Engineer: A methionine on a target helix sits among the hydrophobic side chains of neighbouring strands. That is our site on a DUF3024 domain-containing protein from Gammaproteobacteria, and the binder is a 73-residue minibinder.

Target: MSQYTFPVTPQLNAISEFLSEAHARIQQNFTTINPVVGINQQMRASGIPADVITIDCLTSNRRILIILHDSTPDVARYQFGKRDRDPEKAYREIALNALTADQLYQWMGEYFSE

Starting binder: SELTEEEIRLVLEFVRRLKKNFEEYLEEEEGENPSDVARIFRLMMQVALYLLKEEYGIDVTVDEALEIYRRYN

In silico complex, binder last:
Amino acid sequence: MSQYTFPVTPQLNAISEFLSEAHARIQQNFTTINPVVGINQQMRASGIPADVITIDCLTSNRRILIILHDSTPDVARYQFGKRDRDPEKAYREIALNALTADQLYQWMGEYFSE
Amino acid sequence: SELTEEEIRLVLEFVRRLKKNFEEYLEEEEGENPSDVARIFRLMMQVALYLLKEEYGIDVTVDEALEIYRRYN
């Protein structure tokens, strides 16, 4: 994602900043985990007011999927899954203000190291 | 698991929009691996269908939505 076609919401901006910090900490503390962060605004292009974030571990083929929907700005929906299959139907919810750089670092370190 | 005509129309509208957007994405992004594009498309389909279920109560899988698209398009 080299540029954004749609304005960056406050929620997306906050998570993006936390992701940059968490990603740097992962690279400092893990030698085999090099997550790739993708931000996808294709939902907005299709008329759905949401942004999708993927955090991919290519070596384990694991993925953390995050949905930020404009109608629920205080909540992020998420799922721990795999890149080689469709996401599961059920999503968990976390308060957006709990989805900090520390939380993202912990998710990546724990889920991608399994 | 039988969809109404309105539910089918909503699913078709979402699939058509997503496919159009990915076709435009493919035209702008030279050298993309077709397998990677297919994976991204299915991811976006699943997310869209999840949000459709949350908003309208329509519960279809990616494969079911694509079958509806093939049948009615």
């Amino acid at each position: 994602m080299s540029q954004y076609t749609f304005p960056v919401t406050p929620q997306l901006n906050a998570i993006s900043e936390f992701l940059s910090e968490a990603h740097a900490r992962i690279q400092q503390n893990f030698t085999t985990i090099n997550p790739v962060v993708g931000i996808n605004q294709q939902m907005r292009a299709s008329g759905i007011p949401a942004d999708v974030i993927t955090i991919d571990c290519l070596t384990s083929n694991r993925r953390i999927l995050i949905i930020l929907h404009d109608s629920t700005p205080d909540v992020a929906r998420y799922q721990f899954g795999k890149r080689d299959r469709d996401p599961e139907k059920a999503y968990r919810e976390i308060a957006l203000n709990a989805l900090t750089a520390d939380q993202l670092y912990q998710w990546m370190g724990e889920y991608f190291s399994e | 698991s039988e969809l109404t005509e309105e539910e089918i129309r909503l699913v078709l509208e979402f699939v058509r929009r997503l496919k159009k957007n990915f076709e435009e994405y493919l035209e702008e992004e030279e050298g993309e691996n077709p397998s990677d594009v297919a994976r991204i498309f299915r991811l976006m389909m699943q997310v869209a269908l999840y949000l459709l279920k949350e908003e309208y109560g329509i519960d279809v899988t990616v494969d079911e939505a694509l079958e509806i698209y093939r049948r009615y398009n």

How does it sit?

Analyst: Every structure and binding verdict here is a prediction, not a measurement. The binder's second helix lies across that methionine, target Met43, and the strands, while its first helix meets target Ala45 and Ser46.

Engineer: The first round is Y50R/T61F. Binder Tyr50 packs on target Ile67 and Tyr91 and hydrogen-bonds to Arg77; binder Thr61 grazes target Lys89.

Analyst: The design is far less likely to bind, by the model. Both new side chains reach target Lys89, but position 50 loses target Ile67 and Arg77. Arginine probably suits this positive neighbourhood poorly.

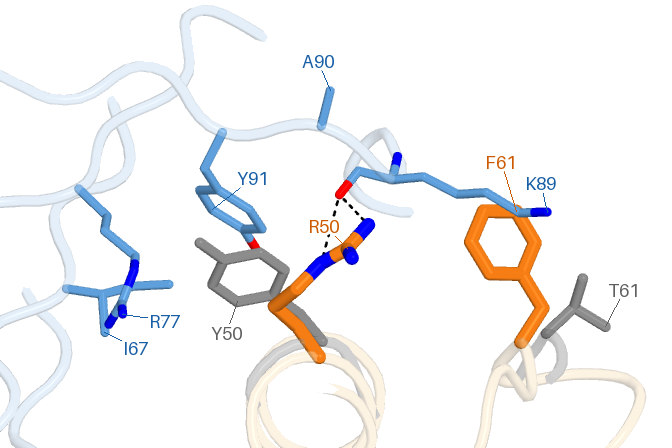
Y50R/T61F near target Ile67, Arg77, Lys89 and Tyr91, with old side chains gray, new ones orange and target residues blue. Throughout, dashed lines are the polar contacts of just the one model drawn; the discussion ignores those that don't recur across predictions.

Engineer: What about L18V/Q46G? Binder Leu18 brushes target Met43 and Ser46; binder Gln46 packs on target Pro87 and hydrogen-bonds to Tyr91 and the Glu88 backbone.

Analyst: Predicted binding hardly moves, so the start remains the running best. Val18 skims target Ser46, and Gly46 forfeits the hydrogen bonds, suggesting they are dispensable.

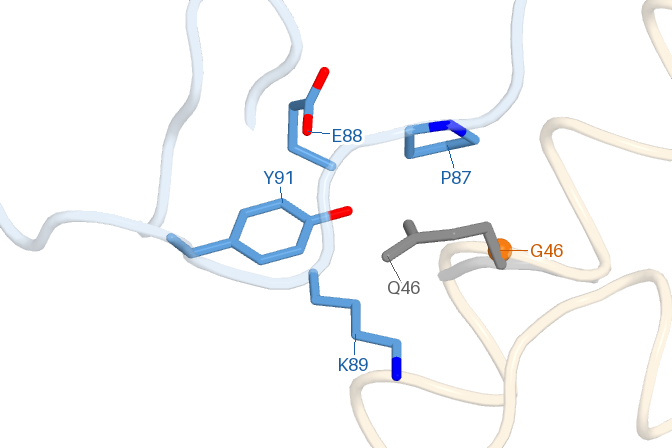
Q46G beside target Pro87, Glu88 and Tyr91.

Engineer: And R17I/M44K? Binder Arg17 hydrogen-bonds to the target Ser46 backbone; binder Met44 rests against target Asn40, Gln42, Met43 and Val52.

Analyst: The modelled chance of binding falls sharply. Ile17 only packs on target Ser46, and Lys44 bonds to target Gln42 but abandons the rest. A charge plausibly fits badly beside target Met43 and Val52, though either substitution could contribute.

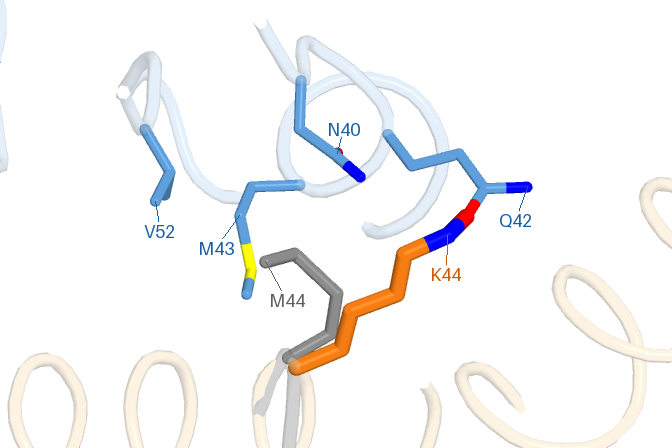
M44K with target Asn40, Gln42, Met43 and Val52.

Engineer: L10R/K53R changes binder Leu10 and Lys53, neither in steady contact with the target.

Analyst: Binding is less likely, by the model. Arg10 stays clear, while Arg53 bonds to the target Lys89 backbone, bringing like charges together. That may cost something, as may binder Gln46 leaving target Glu88 and Tyr91.

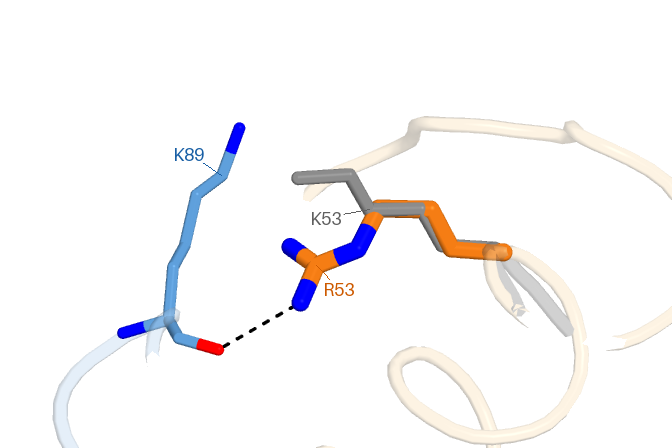
K53R next to target Lys89.

Engineer: How does R39D/Y50E fare? Binder Arg39 grazes target Arg83, and Tyr50 lies against target Ile67, Arg77 and Tyr91.

Analyst: It is much less likely to bind, and the model cannot place it reliably. With either charge at position 50 faring badly, I suspect the ring matters, although neither comes alone.

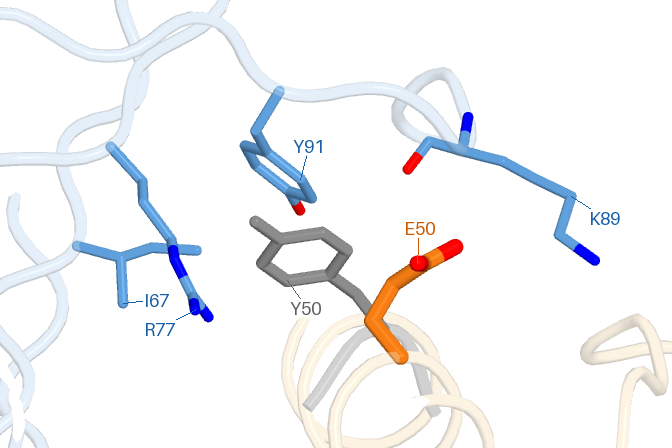
Y50E at the site of target Ile67, Arg77 and Tyr91.

Engineer: Take L43G/L51I. Binder Leu43 packs on target Leu65 and Pro87, and binder Leu51 on target His69.

Analyst: Again a steep predicted drop, with no dependable binding position. Glycine removes a hydrophobic side chain and tends to loosen helices, a possible cause that I cannot separate from Ile51.

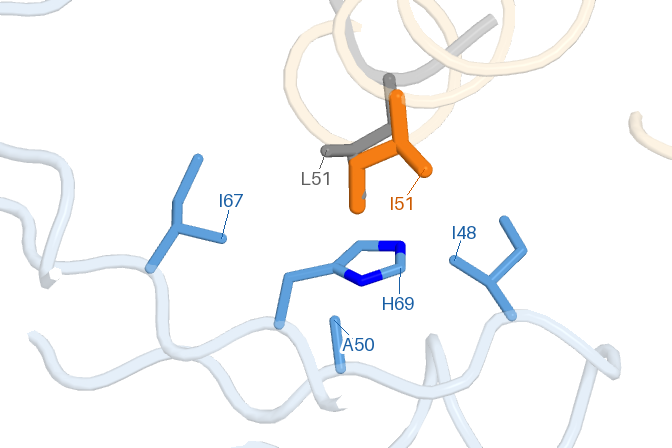
L51I at the site of target Ile48, Ile67 and His69.

Engineer: In R17N/R42E, binder Arg17 starts out bonded to target Ser46, and binder Arg42 salt-bridged to target Asp86.

Analyst: The model rates binding less likely. Asn17 keeps only packing, Glu42 makes no lasting contact, and binder Asn21 releases target Ala45 and Ser46. An acid facing target Asp86 is probably unwelcome.

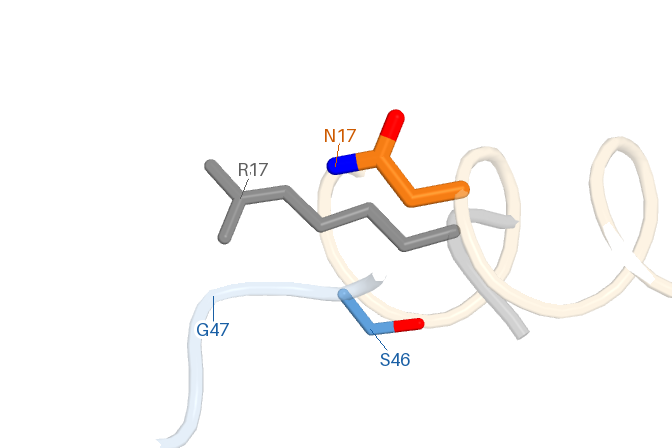
R17N beside target Ser46 and Gly47.

Engineer: What of L18V/R39Q? Binder Leu18 lightly touches target Met43 and Ser46, and Arg39 target Arg83.

Analyst: This is also less likely to bind, by the model. Val18 skims target Ser46 and Gln39 target Arg83 and Asp84. Binder Arg17 and Asn21 lose their hydrogen bonds to target Ala45 and Ser46, perhaps loosening the first helix's hold.

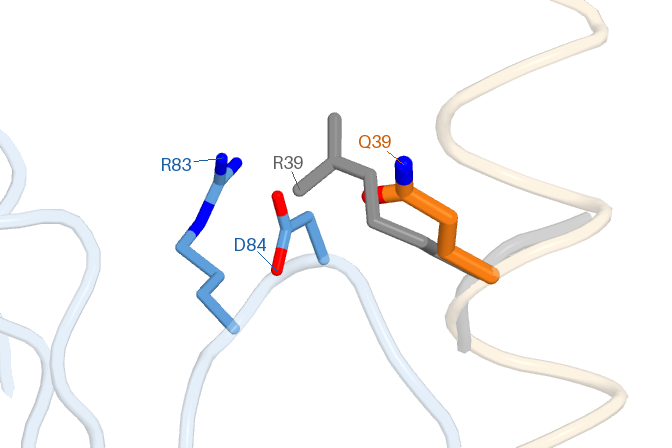
R39Q near target Arg83 and Asp84.

Engineer: Next is N21A/Q46F. Binder Asn21 hydrogen-bonds to target Ala45 and Ser46, and Gln46 to target Glu88 and Tyr91.

Analyst: By the model this is more likely to bind, and it becomes the running best. Ala21 barely meets the target, while Phe46 packs on target Asp86 and Pro87. Aromatic rings pair well with proline, which may outweigh the lost hydrogen bonds, but the credit belongs to the pair.

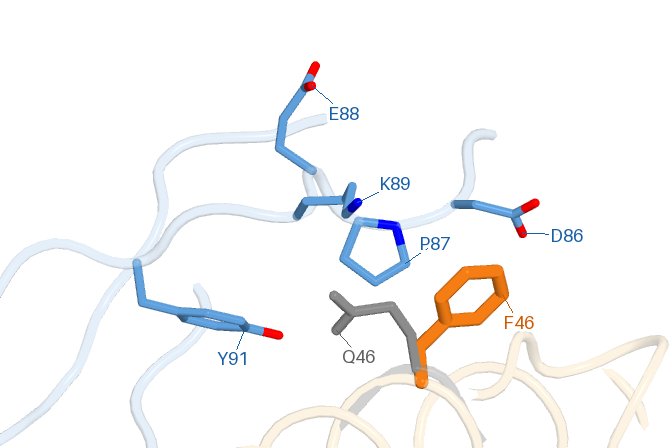
Q46F with target Asp86, Pro87 and Tyr91.

Engineer: From there, R39A/A48F? Binder Arg39 sits near the like-charged target Arg83, and binder Ala48 touches target Met43.

Analyst: Binding is about as likely as before, by the model, so neither is kept. Ala39 loses contact, and Phe48 adds target Ile48. There seems to be room for bulk, though binder Val47 slips off target Val52.

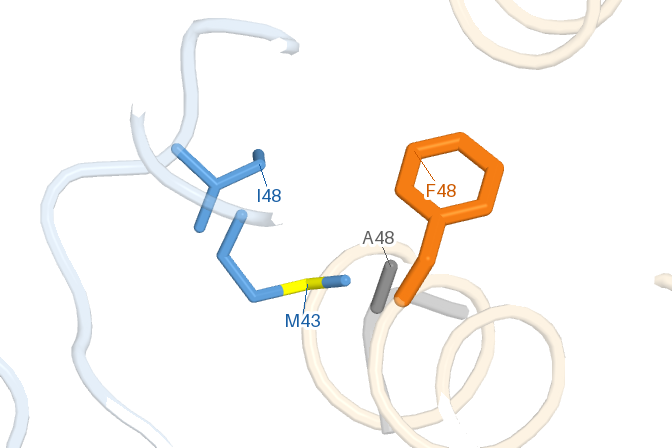
A48F against target Met43 and Ile48.

Engineer: And L18V/E28R? Binder Leu18 now packs on target Gln42; binder Glu28 has no steady partner.

Analyst: The predicted likelihood of binding plunges. Arg28 hydrogen-bonds to target Gln42, but Val18 and binder Phe22 no longer pack there, and binder Leu43 leaves target Pro87. Valine may be too short for this arrangement.

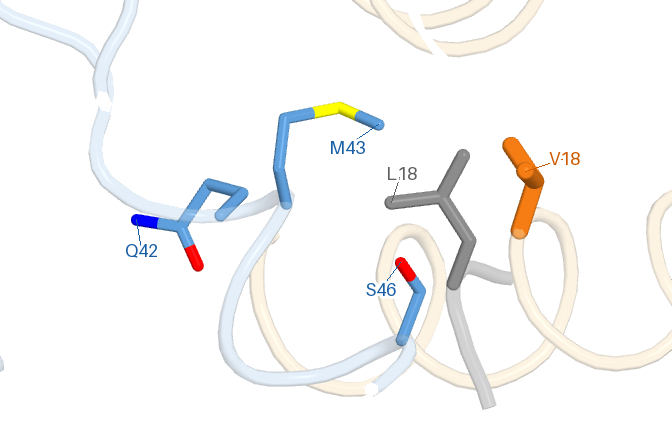
L18V near target Gln42, Met43 and Ser46.

Engineer: Consider R17T/L43Y. Binder Arg17 rests on target Ser46, and Leu43 on target Leu65 and Pro87.

Analyst: The model finds it less likely to bind. Thr17 adds target Ala45 and Tyr43 adds target Arg63, while binder Leu51 loses target His69. The contacts give no clear explanation.

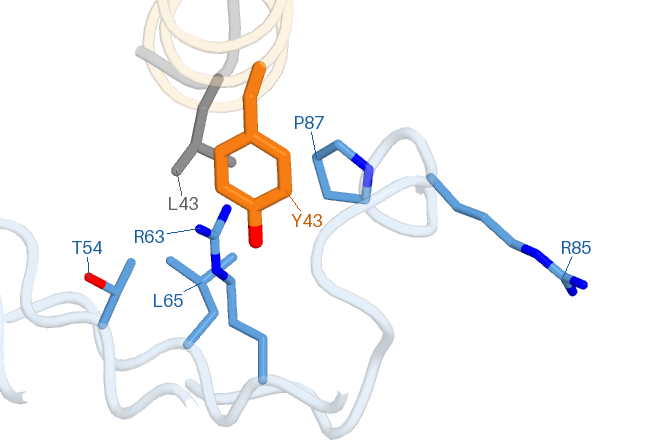
L43Y among target Arg63, Leu65 and Pro87.

Engineer: What does L18I/I40V do? Binder Leu18 packs on target Gln42, and binder Ile40 grazes target Asn40.

Analyst: Binding becomes far less likely, by the model. Val40 still grazes, but Ile18 moves to target Met43, and binder Phe22 and Leu43 lose the same contacts as with L18V/E28R. Isoleucine matches leucine in size, so branching near the backbone may matter more than length.

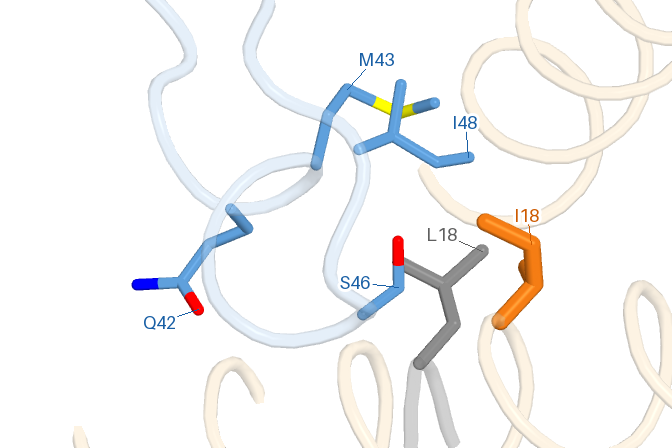
L18I with target Gln42, Met43 and Ser46.

Engineer: I40Q/L43V also replaces binder Ile40, at the edge of target Asn40, along with Leu43, on target Leu65 and Pro87.

Analyst: The prediction is essentially level, and the running best stands. Gln40 and Val43 touch only lightly, while binder Val47 picks up target Leu65, perhaps compensating.

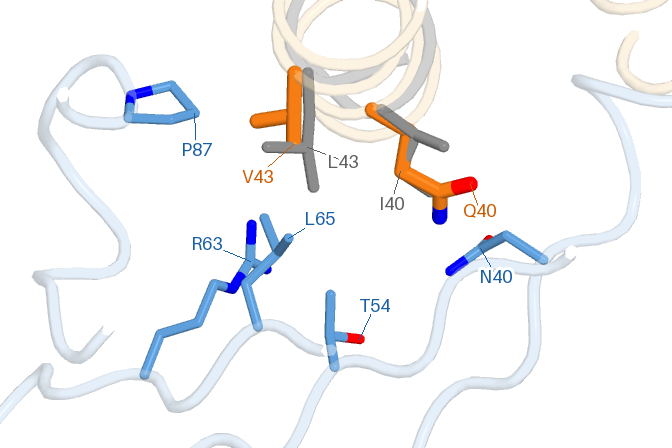
L43V/I40Q near target Asn40, Leu65 and Pro87.

Engineer: How about A48L/L51F? Binder Ala48 touches target Met43; Leu51 now touches target Met43, Ile48, Ile67 and His69.

Analyst: It is more likely to bind, by the model, and both substitutions join the running best. Leu48 covers target Met43 and Ile48, while Phe51 spans target Ile48, Ile67, His69 and Arg77. Binder Glu54 gains a salt bridge to that arginine. Fuller hydrophobic coverage probably helps, though neither substitution is isolated.

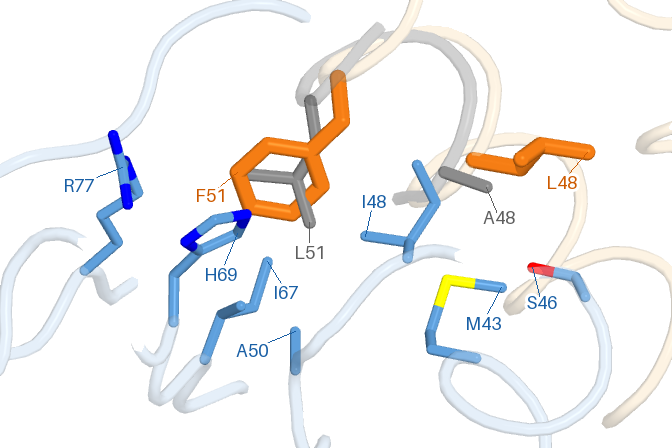
L51F/A48L with target Met43, Ile48, Ile67, His69 and Arg77.

Engineer: On that design, L18V/V62I? Binder Leu18 packs on target Gln42, Met43 and Ser46; binder Val62 has no steady contact.

Analyst: The model makes binding much less likely. The binder shifts, Val18 barely touches, Ile62 meets target Asp86, and binder Phe14 leaves target Ser46, Gly47 and Ile48. Leu18 may seat the first helix in these later designs, although the start tolerates valine alongside Q46G.

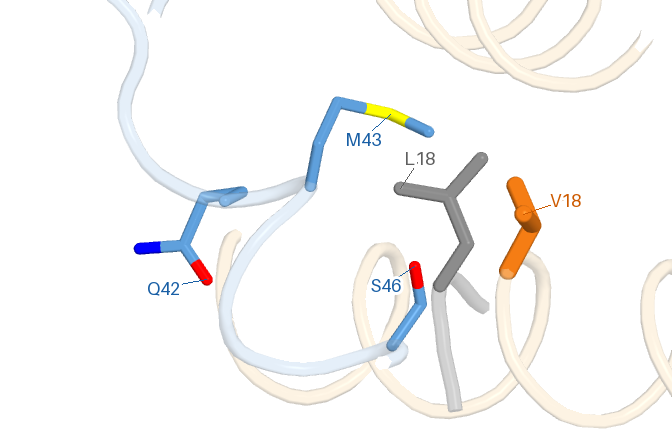
L18V beside target Gln42, Met43 and Ser46.

Engineer: And V47I/V62I? Binder Val47 packs on target Met43, Val52 and Ile67, with Val62 out of contact.

Analyst: It is neither more nor less likely to bind, by the model, and is not kept. Ile47 adds target Leu65, and Ile62 stays clear. That points to L18V as the main cause of the previous round's drop.

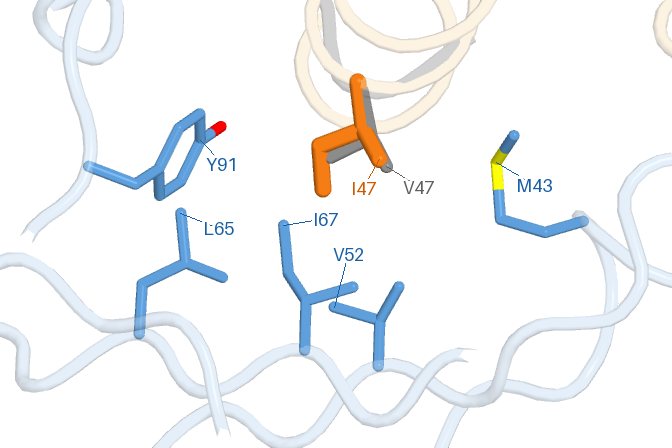
V47I among target Met43, Val52, Leu65 and Ile67.

Engineer: L3F/V47I pairs that substitution, over the same target patch, with one at binder Leu3, which lacks steady contact.

Analyst: Predicted binding again holds even, leaving the running best in place. Phe3 stays clear and Ile47 again reaches target Leu65, so valine appears sufficient.

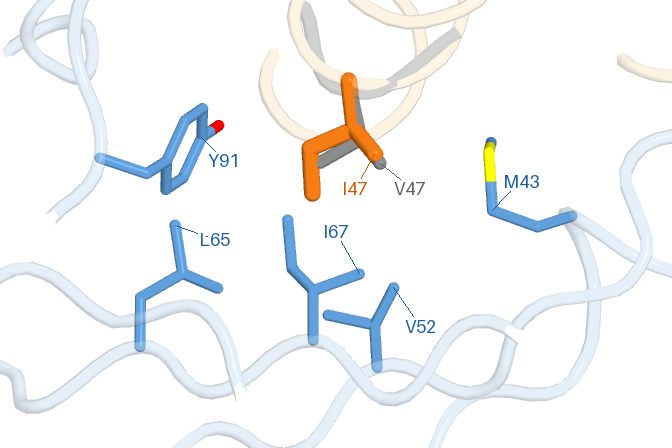
V47I facing target Met43, Val52, Leu65 and Ile67.

Engineer: What about F22S/I40N? Binder Phe22 packs on target Gln42, and Ile40 brushes target Asn40.

Analyst: The modelled chance is roughly unchanged, so neither carries forward. Ser22 barely touches, and binder Asn40 hydrogen-bonds to target Asn40 and Gln42, while binder Glu54 loses its salt bridge. Gains and losses may cancel.

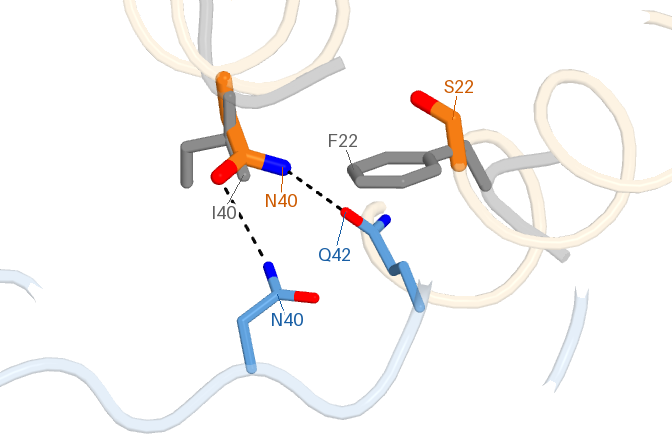
I40N/F22S near target Asn40 and Gln42.

Engineer: Which design is best overall?

Analyst: The one carrying N21A/Q46F/A48L/L51F. It is far more likely to bind than the start, by the model, with a confidently predicted interface.

Final binder: SELTEEEIRLVLEFVRRLKKAFEEYLEEEEGENPSDVARIFRLMMFVLLYFLKEEYGIDVTVDEALEIYRRYN

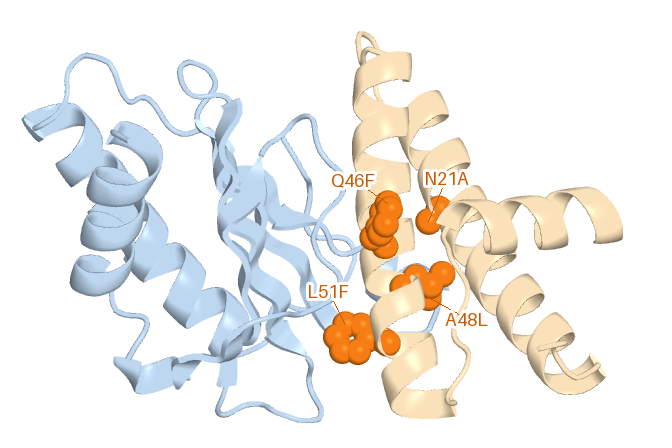
The whole final complex, target pale blue and binder pale orange, with side chains that differ from the start as orange spheres.

Engineer: So what does this target want?

Analyst: The predictions favor a hydrophobic helix face: binder Met44, Val47, Leu48 and Phe51 over target Met43, Ile48, Val52 and Ile67, with Leu43 and Phe46 at target Pro87. They favor binder Tyr50 against target Arg77 and Tyr91, Arg42 opposite target Asp86, and Arg17 and Leu18 along target Gln42 to Ser46. Binder positions 39 and 40 look more forgiving.

With the caution that substitutions come in pairs, they disfavor charges at binder positions 44 and 50, an acid at 42, glycine or tyrosine at 43, and valine or isoleucine at 18. Extra contacts alone do not reliably improve predicted binding.